Biochemist: Which surface of the target does the binder cover?

Structural biologist: A group of strands and nearby loops on a DUF866-domain-containing protein from Neocallimastigaceae. The structures are computed, and every effect on binding is a judgment drawn from a predicted interface, with nothing measured.

Biochemist: The target sequence is: MGRFQIQWKMYKENVSKIKPVDNEWEIKFKCEKCDEISNTFAVVDGDEEMEIPGSRGVSNLVIKCKSCKSNGNVNIEKNSIQAYDDENENFKPLVNMECRGLIPEEWNISGMFEGEGSSENKIEEIELEDREWSGYDEENDAAILISDVDYQIKKIK

The helical minibinder starts as: QHQNRRRNRRRRRQLRQMKRLQSLMIKLIELLLEMDQRSRRGGGRKGKGGFDSKQQRKVETLMELLLRMIRRFIRRQERRKRRHQQ

Here is the predicted structure of the unmutated complex.
């Protein structure tokens, strides 16, 4: 079993503490045994439970490799989601996942994000699939800018 | 079942984006009308350089934001067109 971390970075103005609203992750996996990379993104729902074949345990997602037939599973680590609040566009941790028989290769950024404006007001419905977003904070009469969104996936201890 | 959920989620997202665009356009129009009304009442105040620069910055901010949103909407429509043609 390997532990992996999605880390992300962005340029931001007038918004802080950006985090996902949902605990769903679209990930393209590689089979650890045969190195085959899936053609499609799997949806890992961090709140879902799936029975692991031949085990009493559950995981968020169970995948059988189409090539070598080995079983893999994925868990989103509880309470591992962190908001982005860096001012210097450094990569920062976003979420941790535990993978058995699988290596996460690619994250398809999707879903809704939220953040805070300068008066700690909630900024909702942020969407980052285009690696940028802009909005208007009516409470503070400020333009919210997010750009240069990037990520990396690192194996961690 | 998954295809229907993705289609519904995509439709709701498009509706939200259209509502946000509409709301911002209304806000911009209101600000422009307010600026025009102040200019008419103020007479010669335009020449002082103190002409409500805060409100002018708000208008510029909203126009820039609207342009970004419109460009993004156009790019998404062009991507949808290419997928249907292929």
């Amino acid at each position: 079993m390997g532990r992996f971390q999605i880390q992300w970075k962005m340029y931001k103005e007038n918004v802080s503490k950006i985090k996902p609203v949902d605990n769903e992750w679209e990930i393209k996996f590689k089979c650890e045994k045969c190195d085959e990379i899936s053609n499609t993104f799997a949806v890992v729902d961090g709140d879902e439970e799936m029975e692991i074949p031949g085990s009493r345990g559950v995981s968020n997602l169970v995948i059988k490799c189409k090539s070598c037939k080995s079983n893999g599973n994925v868990n989103i680590e509880k309470n591992s989601i962190q908001a982005y609040d860096d001012e210097n566009e450094n990569f920062k941790p976003l979420v941790n996942m535990e993978c058995r028989g699988l290596i996460p290769e690619e994250w398809n950024i999707s879903g809704m994000f939220e953040g805070e404006g300068s008066s700690e007001n909630k900024i909702e419905e942020i969407e980052l699939e285009d690696r940028e977003w802009s909005g208007y904070d009516e409470e503070n009469d400020a333009a919210i800018l997010i750009s240069d969104v990037d990520y990396q996936i690192k194996k961690i201890k | 079942q998954h295809q229907n959920r993705r289609r519904n989620r995509r439709r709701r997202r498009q509706l939200r984006q259209m509502k946000r665009l509409q709301s911002l356009m209304i806000k911009l129009i209101e600000l422009l009308l307010e600026m025009d009304q102040r200019s008419r009442r103020g007479g010669g105040r335009k020449g002082k350089g103190g002409f409500d620069s805060k409100q002018q910055r708000k208008v510029e901010t909203l126009m820039e934001l609207l342009l970004r949103m419109i460009r993004r909407f156009i790019r998404r429509q062009e991507r949808r067109k290419r997928r249907h043609q292929q």

Does Q14L, in the binder's first helix, strengthen binding?

Structural biologist: No, predicted binding stays about the same. Leucine replaces a polar amide with a hydrophobic group, but neither version settles into a reliable position on the target, so no contacts can be assigned. The parent sequence, meaning the best so far, is unchanged.

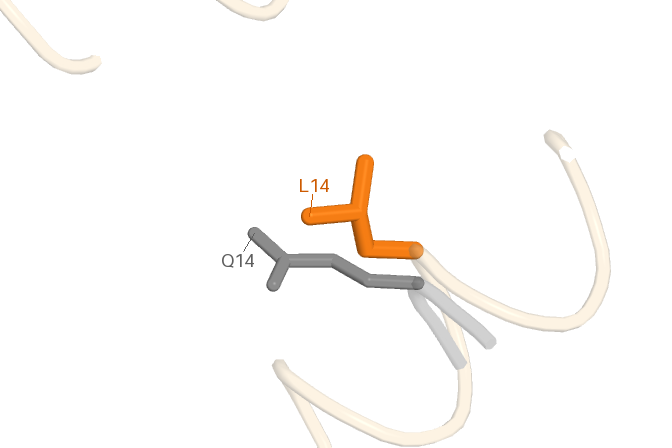
Q14L, with no target residue near enough to draw; close-ups show the old side chain in gray, the new one in orange and target residues in blue. In every panel, a dashed line is a polar contact in that particular model; the text goes by what most predictions agree on, which may be fewer bonds.

Biochemist: Does the L65M variant, altered in the second helix, bind less or more avidly than the parent sequence?

Structural biologist: Less avidly, by prediction. Methionine is more flexible than leucine and lacks its branch, but the placement is uncertain with either, so contacts cannot explain the drop. L65 stays.

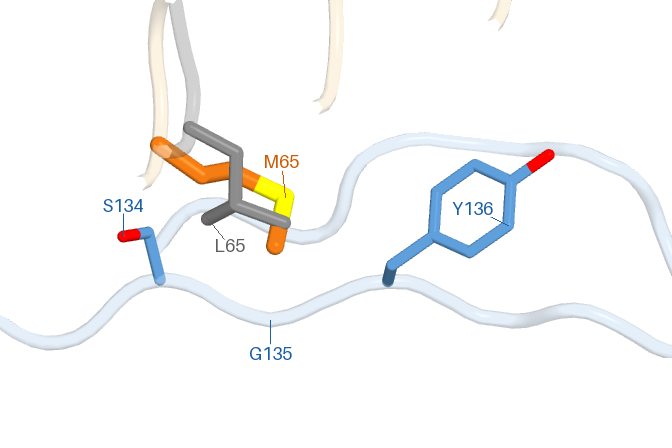
L65M with target residues S134, G135 and Y136.

Biochemist: What happens to affinity when R79Q is introduced, farther along that helix?

Structural biologist: Predicted affinity holds steady. Glutamine removes a positive charge while remaining polar, and the binder still has no well-defined docking position. The substitution is not kept.

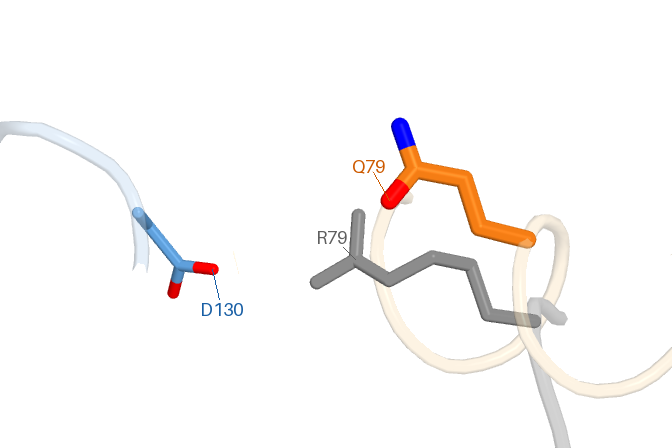
R79Q with target residue D130.

Biochemist: Does R79Y disrupt association with the target?

Structural biologist: No, modelled association is essentially unaffected. An aromatic ring leaves the placement just as unresolved, so R79 remains.

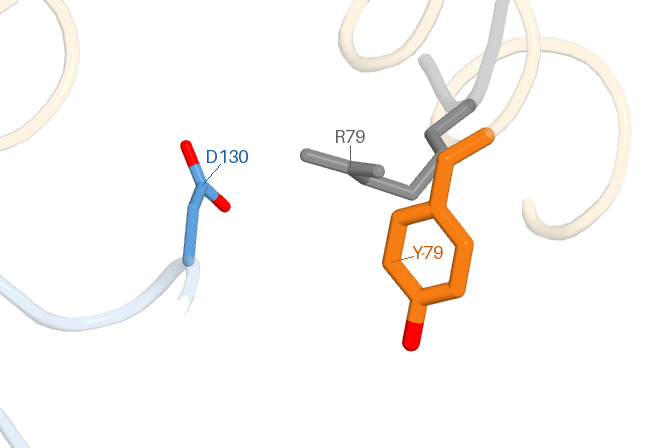
R79Y with target residue D130.

Biochemist: Does R72M, also in the second helix, strengthen binding?

Structural biologist: Yes, it strengthens predicted binding. With arginine there is no trustworthy arrangement to inspect, whereas this design docks with M72 lying against the target's E132 and W133. A flexible, uncharged side chain plausibly suits the tryptophan and the nonpolar stem of the glutamate. This design becomes the parent sequence.

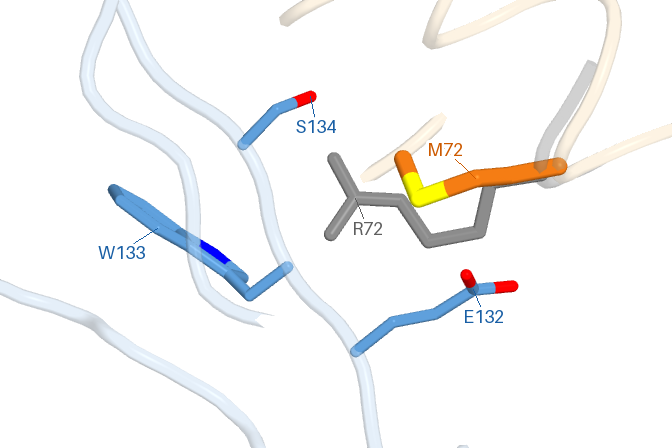
R72M with target residues E132, W133 and S134, the old binder being superimposed on the new pose.

Biochemist: On that background, does R79A bind less or more avidly?

Structural biologist: About equally avidly, in the prediction. R79 forms a salt bridge with the target's D130, and alanine makes no lasting contact. Meanwhile the binder's R76 comes to rest against D130, which may offset the loss. The parent sequence stands.

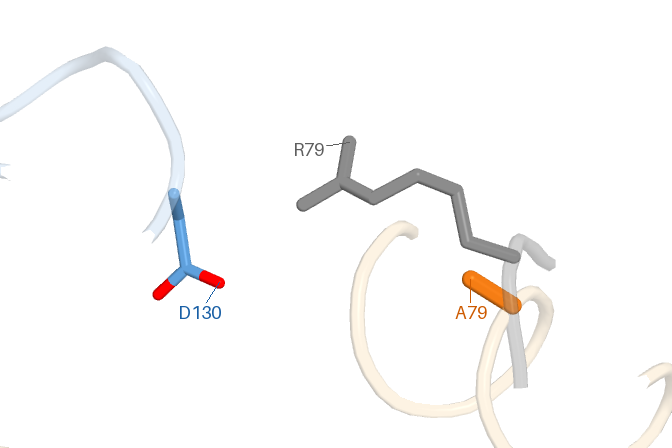
R79A with target residue D130.

Biochemist: What happens to affinity with R76E, about a helical turn away?

Structural biologist: Computed affinity holds steady. R76 also has a salt bridge to the target's D130, and glutamate replaces it with a negative charge close to that aspartate. Elsewhere the binder's K58 gains a salt bridge to the target's D141. That may compensate, or the arginine may contribute little to begin with. This substitution is set aside.

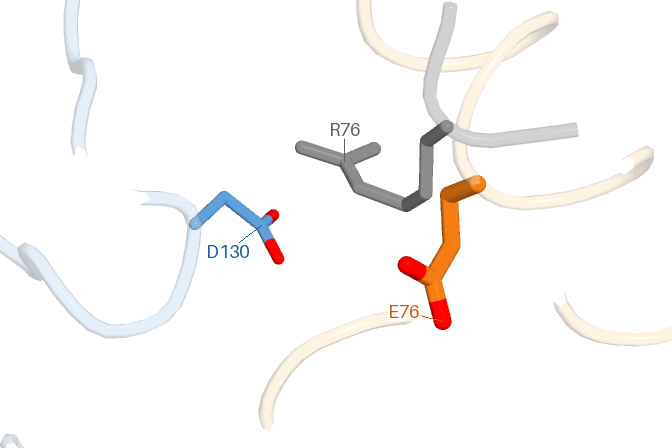
R76E with target residue D130.

Biochemist: Does R76S disrupt association?

Structural biologist: No, predicted association is greatly promoted. The salt bridge to the target's D130 gives way to a hydrogen bond from serine. On the binder, R68 gains a hydrogen bond to the target's S134, M72 now touches S134 too, and R79 settles against D130, while T61 loses contact with the target's A143.

Since glutamate brings no gain, simply removing the positive charge seems insufficient. My inference is that a small, neutral hydrogen-bond donor satisfies the aspartate while letting the helix seat better. R76S joins R72M in the parent sequence.

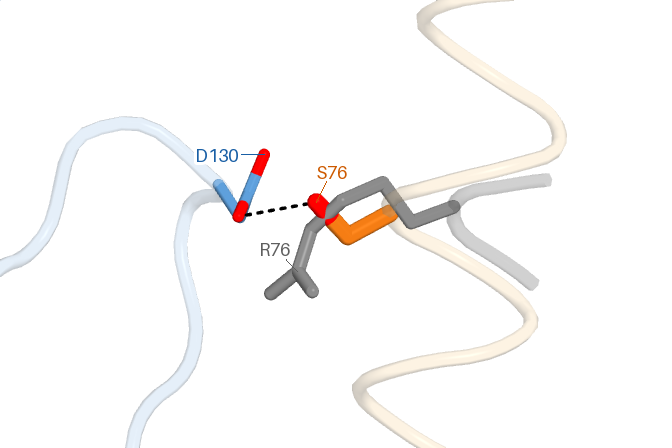
R76S with target residue D130.

Biochemist: Does K27L, in the first helix, strengthen binding?

Structural biologist: No, binding is expected to stay about the same. Lysine pairs with the target's E138, while leucine gives up that salt bridge and leans on the target's Y136. The ionic and hydrophobic contacts appear to be a roughly even trade, and K27 is retained.

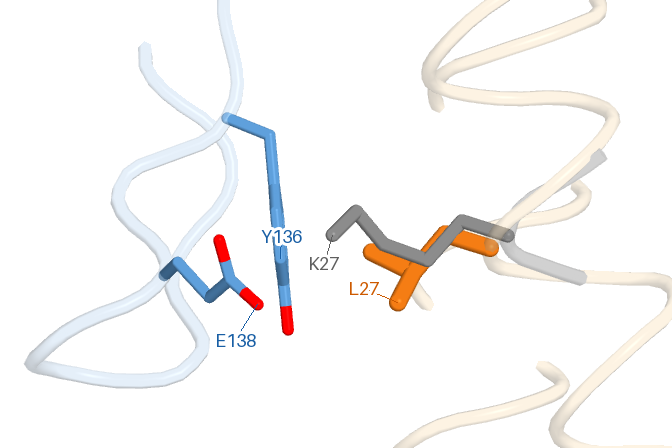
K27L with target residues Y136 and E138.

Biochemist: Is the M72S variant a less or more avid binder than the parent sequence?

Structural biologist: Less avid, as modelled. Methionine lies across the target's E132, W133 and S134, whereas serine offers only a hydrogen bond to E132. The binder's T61 regains the target's A143, but R68 loses its hydrogen bond to S134 and R79 its salt bridge to E132. With both arginine and serine faring worse, this position seems to need nonpolar bulk. M72 stays.

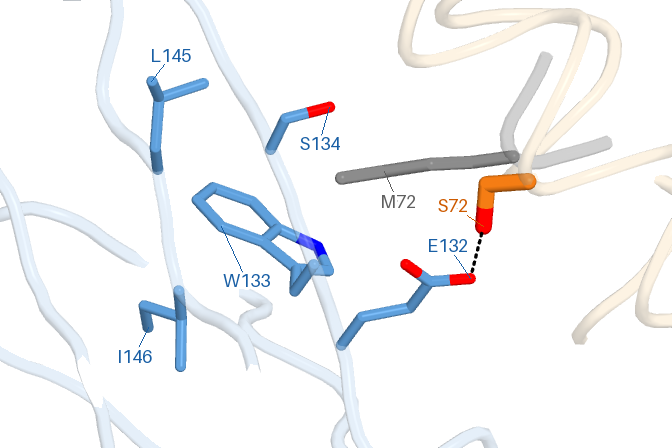
M72S with target residues E132, W133, S134, L145 and I146.

Biochemist: What happens to affinity when L62V goes into the second helix?

Structural biologist: Predicted affinity falls. Both leucine and valine touch the target's Y136, but the hydrogen bond from the binder's R68 to the target's S134 disappears. Valine is shorter and less comfortable in a helix, so it may meet the ring at some cost to the fit nearby. The parent sequence keeps leucine.

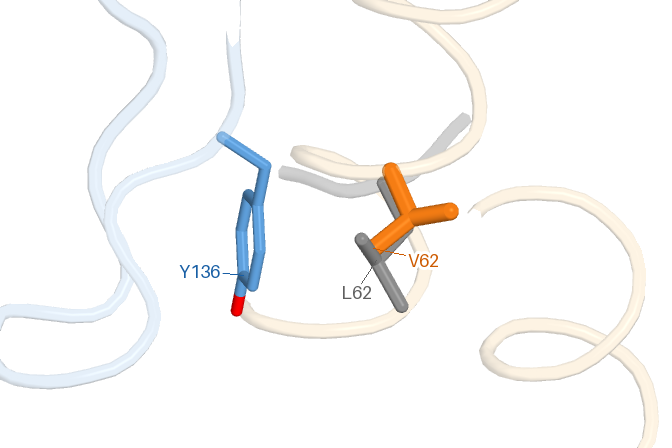
L62V with target residue Y136.

Biochemist: Does R13Y, in the first helix, disrupt association?

Structural biologist: No, association is promoted in the prediction. Arginine rests against the target's E127 and E129 and forms salt bridges with E129 and D130. Tyrosine lies against all of these loop residues and hydrogen-bonds to D130. Its ring probably covers the loop better while its hydroxyl still provides a polar partner, so even an acidic patch need not favor a positive charge. R13Y is carried forward with R72M and R76S.

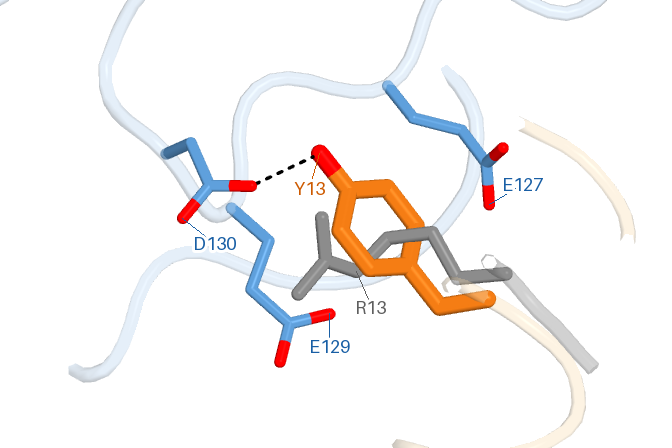
R13Y with target residues E127, E129 and D130.

Biochemist: Does L65M strengthen binding in this parent sequence?

Structural biologist: No, predicted binding gets weaker, as it does in the starting design. Here L65 sits against the target's S134, G135, Y136 and A143, and methionine keeps all but S134. The binder's M69 also loses S134, and R9 loses its salt bridge to the target's E129. Glycine and alanine leave a shallow surface beside the tyrosine, which branched leucine may fill more snugly. L65 is retained.

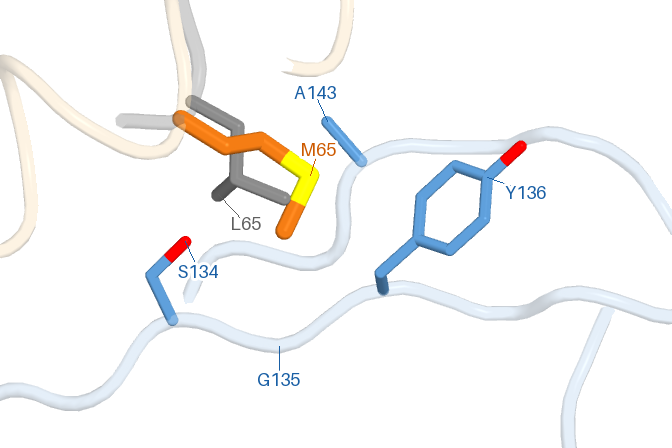
L65M with target residues S134, G135, Y136 and A143.

Biochemist: Does L67P, in the same helix, bind less or more avidly?

Structural biologist: Far less avidly, by prediction. Neither leucine nor proline has a persistent contact with the target, so the effect is probably indirect. Proline lacks the backbone amide hydrogen that a helix needs, and a kink could shift the whole binder.

Consistent with that, the binder's Y13 loses its packing against the target's E129 and D130, and R9 its salt bridge to E129. New contacts, from the binder's L24 to Y136 and R83 to E129, do not make up for it. The substitution is dropped.

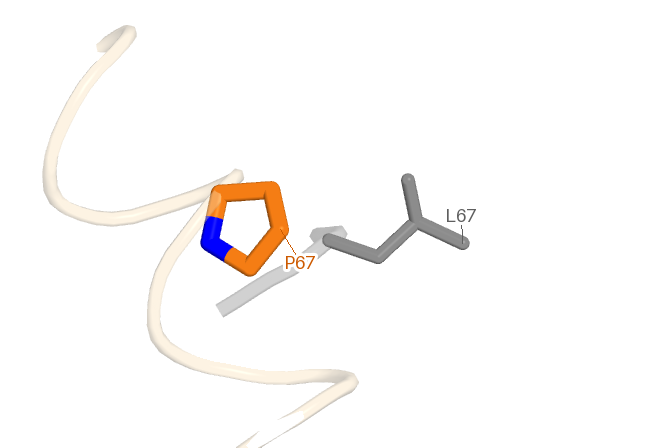
L67P, with no target residue near enough to draw.

Biochemist: What happens to affinity with L62G?

Structural biologist: Computed affinity falls sharply. Leucine's contact with the target's Y136 vanishes, as glycine has no side chain to offer. The binder's K27 also stops packing against Y136, and M69 against the target's S134. Glycine may loosen the helix as well. Taken with valine, this suggests that both reach and helix-forming tendency matter here. L62 stays.

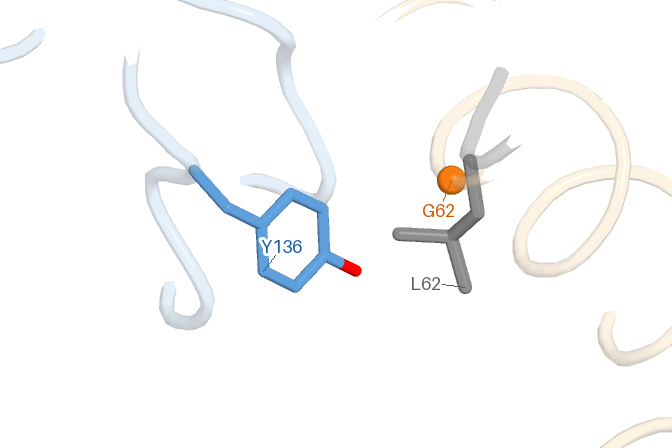
L62G with target residue Y136.

Biochemist: Which design is best overall?

Structural biologist: The one carrying R13Y, R72M and R76S. It has a confidently modelled interface and is predicted to bind far better than the start, though whether it really binds is unknown.

Its sequence is: QHQNRRRNRRRRYQLRQMKRLQSLMIKLIELLLEMDQRSRRGGGRKGKGGFDSKQQRKVETLMELLLRMIRMFIRSQERRKRRHQQ

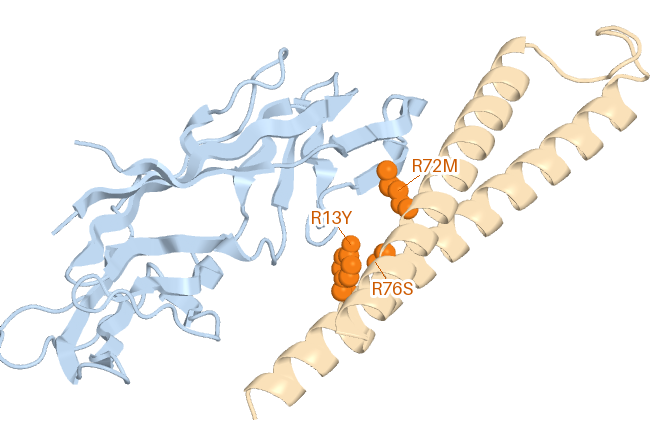
The whole final complex, with the target in pale blue, the binder in pale orange and the side chains that differ from the start as orange spheres.

Biochemist: What does this target want from a binder?

Structural biologist: The predictions favor nonpolar side chains from the second helix along the target's E132 to Y136 stretch: leucine at binder position 62 against Y136, leucine at 65 over G135 and A143, and methionine at 72 against W133. Beside the target's D130 they favor neutral hydrogen-bond donors, a broad tyrosine at 13 and a small serine at 76.

Basic binder residues surround these in the model. R9, R10 and R16 pair with acids of the target's E127 to D130 loop, R75 and R79 with E132, K27 with E138, and K58 with D141, while R20 packs against W133 and R68 hydrogen-bonds to S134. Most of these are not varied, and both K27L and R79A are tolerated, so a salt bridge need not be essential.

The predictions argue against shrinking position 62, putting methionine at 65, using arginine or serine at 72, or placing proline within the second helix, even at a position that does not touch the target. They favor an intact helix with well-fitted nonpolar contacts over meeting every acidic residue with an arginine.